Side-chain swaps in an antibody against an Enterobacteriaceae transcriptional regulator

The target is a transcriptional regulator from Enterobacteriaceae, possibly a single domain of it: MTKGNISERDFEILIKLSGIHSQKAILALKKYYVDGVIRKIACFDSNLSQSYFSIAARKFEFTLMLINELSARVYQ

The starting antibody Fv, with its heavy (H:) and light (L:) chains each numbered sequentially: VH: DVKLVESGGGLVKPGGSLKLSCAASGFTFSDYIMSWVRQTPEKRLEWVAIISQSGELKYYSDSVKGRFTISRDNAKNTLYLQMSSLKSEDTAMYYCTRQEFVGIFSIIFEYWGQGTSVTVSS VL: DIQMTQSPASLSASVGETVTITCRASGNSRSPVAWYQQKQGKSPQLLVYNTNKLADGVPSRFSGSGSGTQYSLKINSLQPEDFGSYYCQHERIRSPTFGGGTKLEIK

All structures and binding effects here are computed rather than measured, and they may be mistaken.

Step 1. Each variant is compared with the parent, the best design so far, and residues without a prefix are the target's. H:Leu57 rests against Phe62, Met65 and Leu66, while H:Val102 grazes Asn5. Is H:L57W/H:V102S expected to keep, gain or lose binding?

Result: Likely to lose a great deal. The variant cannot be placed reliably on the target. Tryptophan may be too bulky for the hydrophobic patch that leucine covers, but the two swaps cannot be separated.

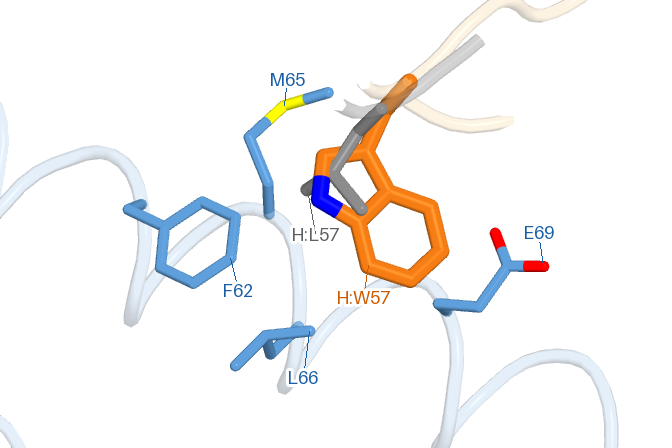
H:L57W beside Phe62, Met65, Leu66 and Glu69, with the old side chain gray, the new one orange and the target's residues blue. Only one of the repeated predictions is pictured each time, with dashes for its possible hydrogen bonds; some don't hold up in repeat predictions, and the text doesn't count them.

Step 2. H:Ser30 brushes Arg58, and H:Phe105 lies against Ile67 and Asn68. How does predicted affinity change with H:S30D/H:F105R?

Result: Predicted affinity rises, and this variant becomes the parent. H:Asp30 still only brushes Arg58, and H:Arg105 keeps just a light touch on Asn68. The contacts do not explain the gain, though an acid near Arg58 could add some electrostatic attraction.

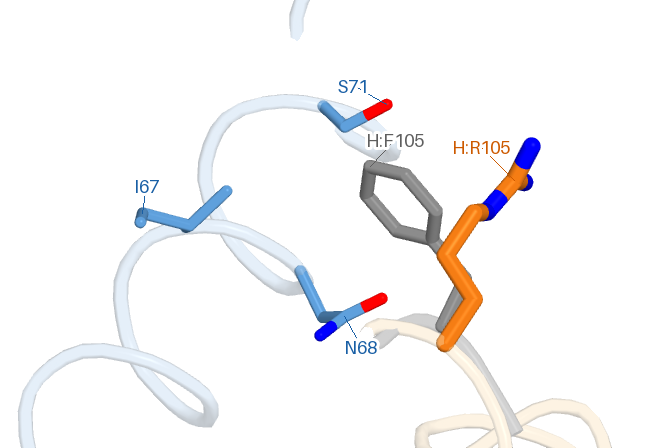
H:F105R with Ile67, Asn68 and Ser71.

Step 3. H:Ile33 sits against Met65. What is H:I33V likely to do to binding?

Result: Likely enhance it, so the swap is carried forward. Valine, one carbon smaller, meets Met65 only lightly. It may leave neighboring side chains more room to settle, although the contacts show no clear cause.

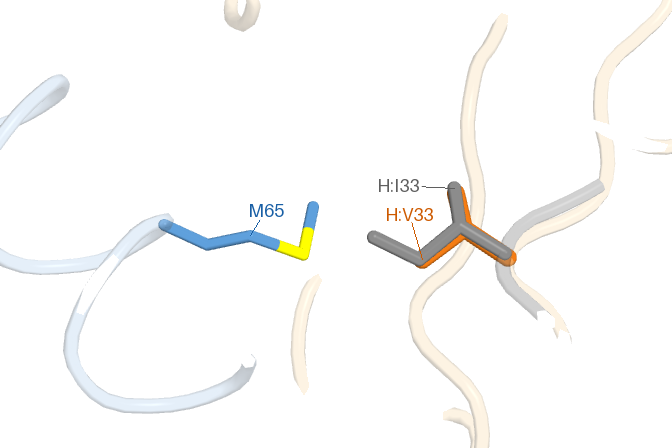
H:I33V next to Met65.

Step 4. H:Asp30 skims Arg58, and L:Asn50 hydrogen-bonds to Asn5. H:Ile104 nestles against Ile6, Asp10 and Leu64, with a backbone hydrogen bond to Asn68. Should H:D30G/H:I104Y/L:N50S keep, gain or lose binding?

Result: Likely to lose heavily, with no dependable model of the complex. Tyrosine could overfill the isoleucine's site, serine may fall short of Asn5, and glycine removes a charge. Any of these might contribute.

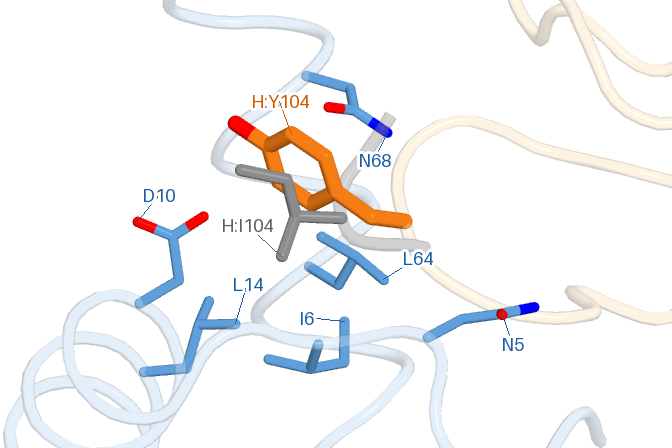
H:I104Y among Asn5, Ile6, Asp10, Leu14, Leu64 and Asn68.

Step 5. H:Phe101 lies over Glu61, Leu64 and Met65, and makes a backbone hydrogen bond to Lys3. What change in predicted affinity follows from H:F101W?

Result: Predicted affinity falls, and the parent stays. Tryptophan covers the same residues and hydrogen-bonds to Glu61, but the bond to Lys3 disappears. Elsewhere, H:Arg105 gains a hydrogen bond to Ser71. The larger ring may shift the loop at some cost in this parent, so new hydrogen bonds need not mean a better fit.

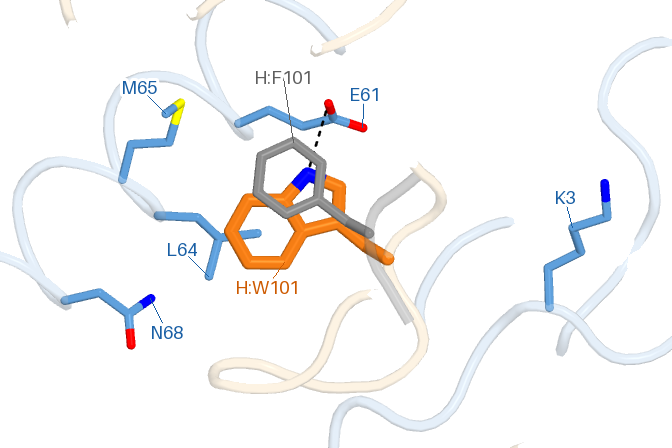
H:F101W with Lys3, Glu61, Leu64, Met65 and Asn68.

Step 6. H:Gly103 makes glancing contact with Asn5, Ile6 and Leu64, close to where H:Phe101 covers Glu61, Leu64 and Met65. What is H:F101W/H:G103D likely to do to binding?

Result: Likely diminish it sharply. Tryptophan makes the same contacts as before, while H:Asp103 lands near Asp10. H:Gln53 comes off Arg58, and new contacts with Asn5, Ser54 and Ala72 do not compensate. The loss exceeds that of H:F101W alone, which implicates the aspartate, probably through repulsion between like charges or crowding where glycine had no side chain.

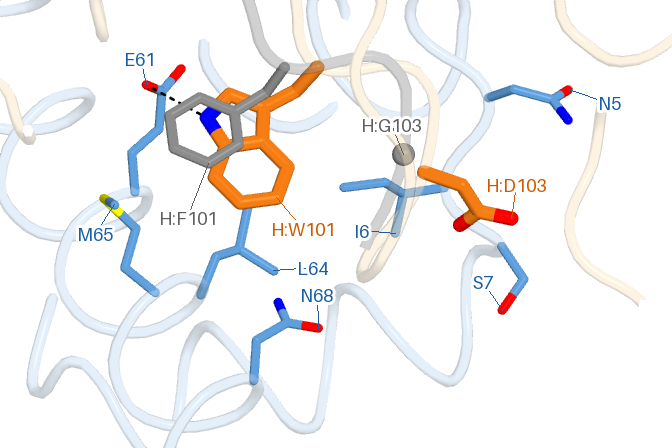
H:F101W/H:G103D with Asn5, Ile6, Ser7, Glu61, Leu64, Met65 and Asn68.

Step 7. H:Asp31 forms salt bridges with Arg39 and Arg58 and a hydrogen bond with Ser54. H:Val33 grazes Met65, which H:Phe101 also covers. Is H:D31T/H:V33A/H:F101W expected to keep, gain or lose binding?

Result: Likely to lose a lot. H:Thr31 hydrogen-bonds to Arg39 and leans on Ser54, but both salt bridges are gone. H:Ala33 still grazes Met65, H:Trp101 bonds to Glu61 and through the backbone to Thr2, and H:Glu100 leaves Lys3. The missing charge is the likeliest reason for doing worse than tryptophan alone, though the alanine may share the blame.

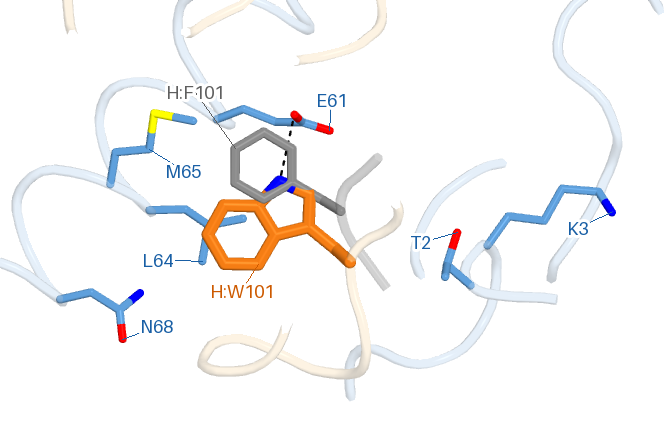
H:F101W with Thr2, Lys3, Glu61, Leu64, Met65 and Asn68.

Step 8. The ring of H:Phe101 spans Glu61, Leu64 and Met65. How does predicted affinity respond to H:F101D?

Result: Predicted affinity falls steeply, and the binding position becomes uncertain. Aspartate would leave Leu64 and Met65 poorly covered and bring a negative charge up to Glu61, both plausible penalties.

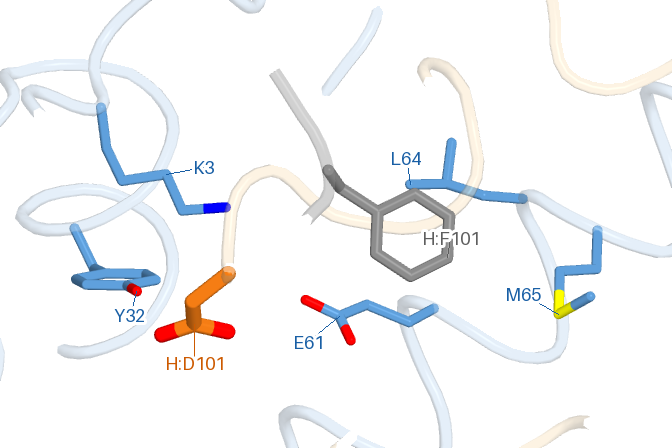
H:F101D laid onto the parent's pose, with Lys3, Tyr32, Glu61, Leu64 and Met65.

Step 9. H:Leu57 touches the nonpolar side chains of Phe62, Met65 and Leu66. What is H:L57N likely to do to binding?

Result: Likely diminish it greatly, and no trustworthy complex emerges. Asparagine is close to leucine in size and shape, so polarity is the probable problem. Its amide would give up water for a surface offering few hydrogen-bond partners.

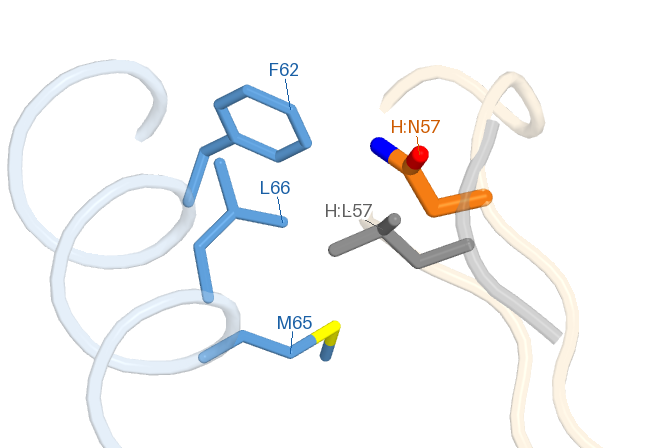
H:L57N facing Phe62, Met65 and Leu66.

Step 10. With H:Leu57 again starting against Phe62, Met65 and Leu66, should H:L57H keep, gain or lose binding?

Result: Likely to lose much of it, again without a settled position on the target. Histidine could in principle stack with Phe62, but its flat, polar ring seems a poor substitute for a branched hydrocarbon here.

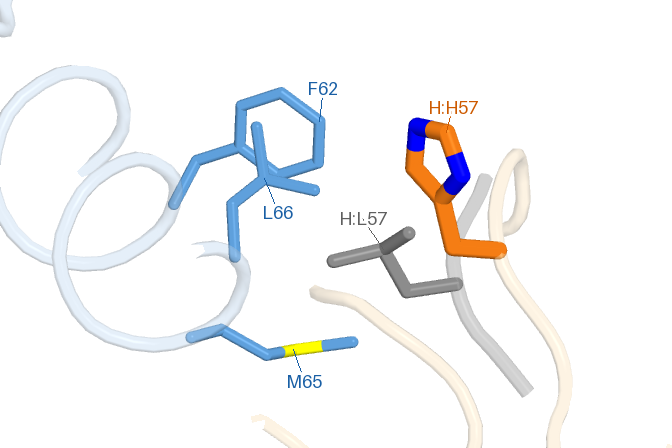
H:L57H with Phe62, Met65 and Leu66.

Step 11. H:Ser52 lies against Met65, H:Ile104 contacts Ile6, Asp10, Leu64 and Asn68, and L:Asp56 hydrogen-bonds to the backbone of Met1. What happens to predicted affinity with H:S52Y/H:I104L/L:D56E?

Result: Predicted affinity falls a long way, and the modelled complex is unreliable. Serine to tyrosine is the biggest change and could crowd Met65. However, leucine branches differently from isoleucine and glutamate reaches farther than aspartate, so neither milder swap is cleared.

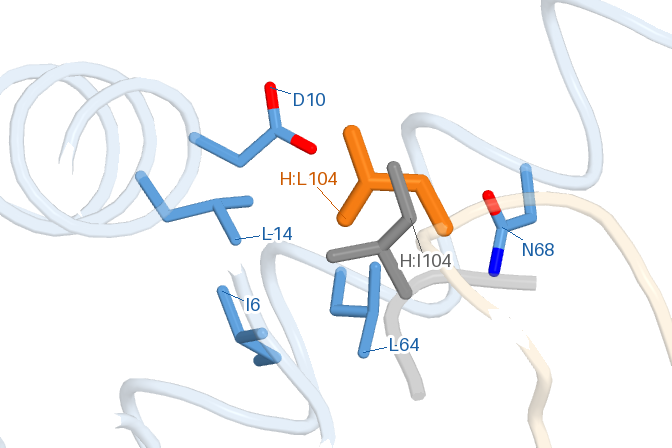
H:I104L among Ile6, Asp10, Leu14, Leu64 and Asn68.

Step 12. H:Phe101 covers Glu61, Leu64 and Met65, with its backbone bond to Lys3. What is H:F101L likely to do to binding?

Result: Likely diminish it severely. Leucine still reaches Glu61 and Leu64 but loses Met65 and the Lys3 bond, and H:Glu100 also parts from Lys3. Hydrophobicity alone appears insufficient, and the site probably needs the breadth of an aromatic ring.

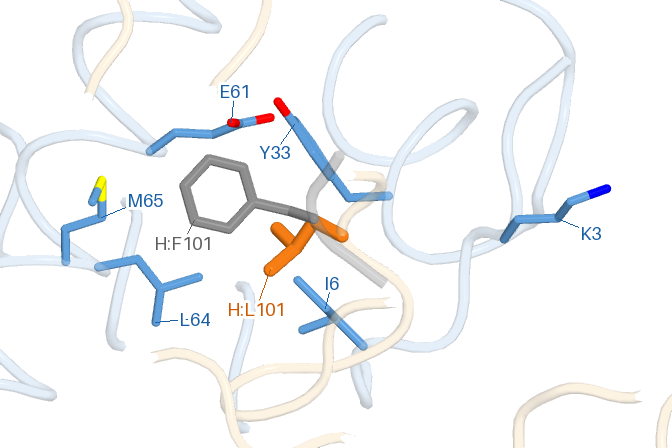
H:F101L with Lys3, Ile6, Tyr33, Glu61, Leu64 and Met65.

Step 13. H:Leu57 sits on Phe62, Met65 and Leu66, and H:Arg105 just reaches Asn68. Is H:L57Y/H:R105F expected to keep, gain or lose binding?

Result: Likely to lose substantially, with no clear binding arrangement. Phenylalanine at H:105 was compatible with a well-defined interface in the starting design, so suspicion falls mainly on the tyrosine. Like the other rings tried at H:57, it may be the wrong shape.

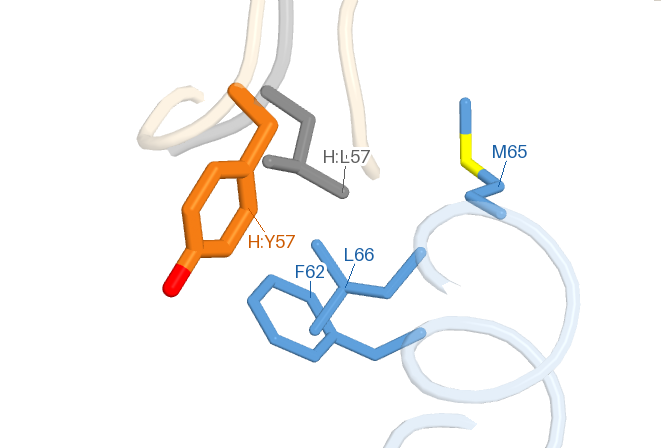
H:L57Y laid onto the parent's pose, with Phe62, Met65 and Leu66.

Step 14. H:Gly103 passes lightly by Asn5, Ile6 and Leu64. How does H:G103P alter predicted affinity?

Result: Predicted affinity falls sharply, and the antibody finds no convincing placement. Proline adds bulk and restricts the backbone between H:Phe101 and H:Ile104. Together with the aspartate result, this suggests the loop depends on glycine's smallness or flexibility.

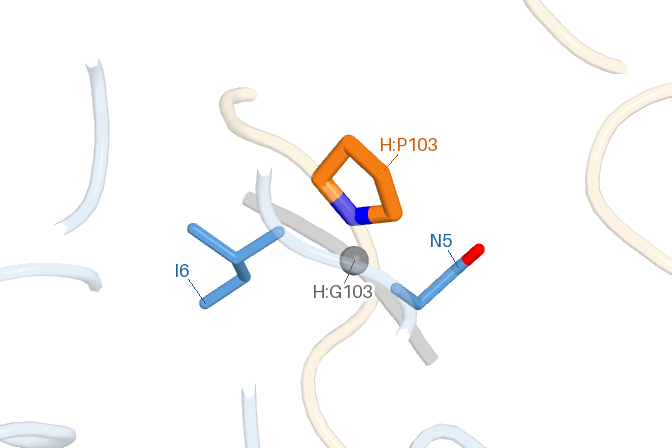
H:G103P near Asn5 and Ile6.

Step 15. H:Tyr59 rests on Met65 and Glu69 and hydrogen-bonds to the latter. What is H:Y59V likely to do to binding?

Result: Likely diminish it greatly. Valine hardly reaches Glu69, and H:Leu57 slips off Phe62 and Leu66. H:Ser52 picks up Phe62 and L:Arg94 forms a salt bridge with Glu69, but these do not make up the loss. Tyrosine seems both to grip the target and to keep its leucine neighbor in place.

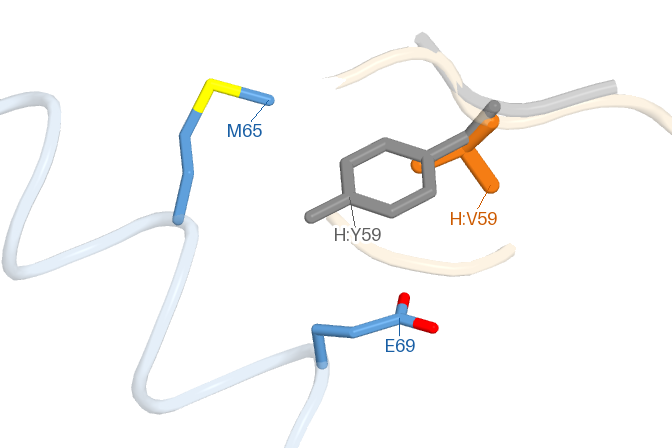
H:Y59V with Met65 and Glu69.

Step 16. H:Phe101 lies across acidic Glu61 and nonpolar Leu64 and Met65. Should H:F101K keep, gain or lose binding?

Result: Likely to lose heavily, and the complex cannot be modelled with confidence. Lysine could pair with Glu61, but its thin, charged side chain probably cannot replace a ring over Leu64 and Met65. Neither sign of charge has suited this position.

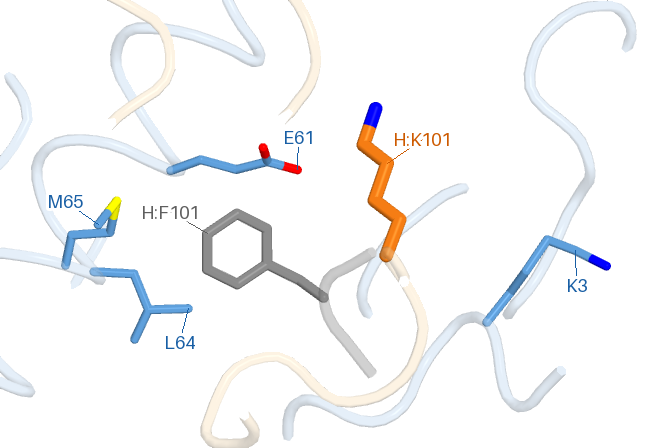
H:F101K with Lys3, Glu61, Leu64 and Met65.

Step 17. H:Gln99 has no lasting contact with the target, H:Phe101 covers Glu61, Leu64 and Met65, and L:Arg94 leans on Glu69. What change in predicted affinity comes from H:Q99L/H:F101W/L:R94Y?

Result: Predicted affinity rises, and all three swaps enter the parent. L:Tyr94 lies against Asn68 and Glu69 and hydrogen-bonds to the backbone of Met65. H:Trp101 keeps the ring contacts and trades the Lys3 bond for one to Glu61, while H:Glu100 leaves Lys3 and H:Leu99 stays clear of the target. Tryptophan alone was unfavorable, so the gain seems to need one or both companions. The tyrosine's broader contact is the visible candidate, but leucine could help by shaping the loop.

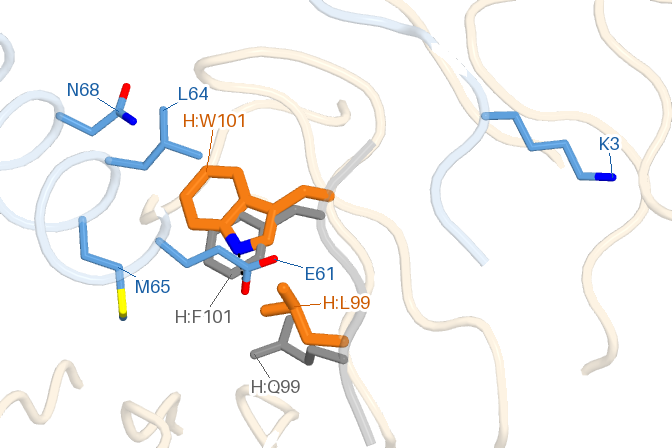
H:Q99L/H:F101W with Lys3, Glu61, Leu64, Met65 and Asn68.

Step 18. H:Asp31 pairs with Arg39 and Arg58 and hydrogen-bonds to Ser54, while H:Glu110 hydrogen-bonds to the backbone of Met1. What is H:D31I/H:E110D likely to do to binding?

Result: Likely diminish it greatly, so the parent stands. H:Ile31 touches Arg39 and Ser54 without any of the polar bonds, and the shorter H:Asp110 scarcely reaches Met1. H:Thr28 gains a hydrogen bond to Arg39, to little avail. As in step 7, the lost salt bridges are the probable cost, though neither step isolates them.

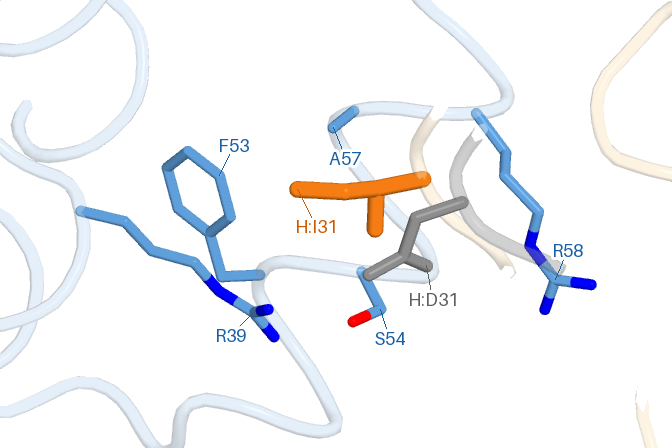
H:D31I with Arg39, Phe53, Ser54, Ala57 and Arg58.

The best design overall comes from step 17 and carries H:S30D/H:I33V/H:Q99L/H:F101W/H:F105R/L:R94Y. It is predicted to bind far better than the starting antibody, through a confidently modelled interface.

Its sequence is: VH: DVKLVESGGGLVKPGGSLKLSCAASGFTFDDYVMSWVRQTPEKRLEWVAIISQSGELKYYSDSVKGRFTISRDNAKNTLYLQMSSLKSEDTAMYYCTRLEWVGIRSIIFEYWGQGTSVTVSS VL: DIQMTQSPASLSASVGETVTITCRASGNSRSPVAWYQQKQGKSPQLLVYNTNKLADGVPSRFSGSGSGTQYSLKINSLQPEDFGSYYCQHERIYSPTFGGGTKLEIK

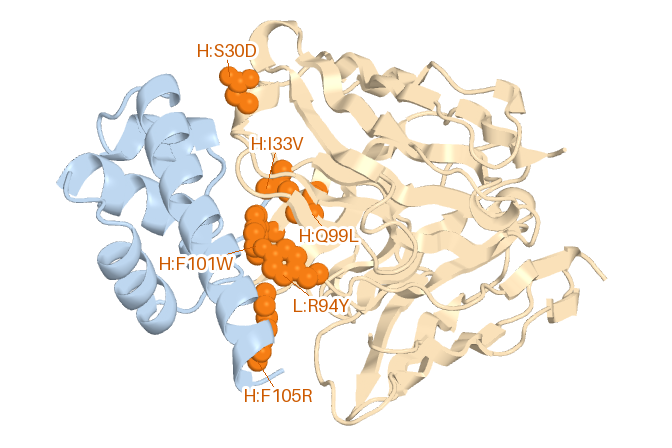
The whole final complex, with the target pale blue, the antibody pale orange and the side chains that differ from the start as orange spheres.

The predictions favor a binder that closely covers the target's helical surface from Glu61 to Glu69, centered on Met65. They favor leucine at H:57 against Phe62, Met65 and Leu66, tyrosine at H:59 reaching Glu69, and valine at H:33. H:101 needs an aromatic ring over Glu61, Leu64 and Met65, with tryptophan favored only in the company of H:Leu99 and L:Tyr94, the latter lying along Asn68 and Glu69.

Around this center, the predictions favor glycine at H:103 and an aspartate at H:31 to meet Arg39, Arg58 and Ser54. H:Ile104 against Ile6, Asp10 and Leu64, H:Ser52 beside Met65, and the hydrogen bonds to Met1 and Asn5 also look worth keeping, although they were only tested alongside other swaps. The predictions disfavor polar or aromatic residues at H:57, charged or smaller ones at H:101, a short side chain at H:59, proline at H:103, and an acid placed next to Asp10.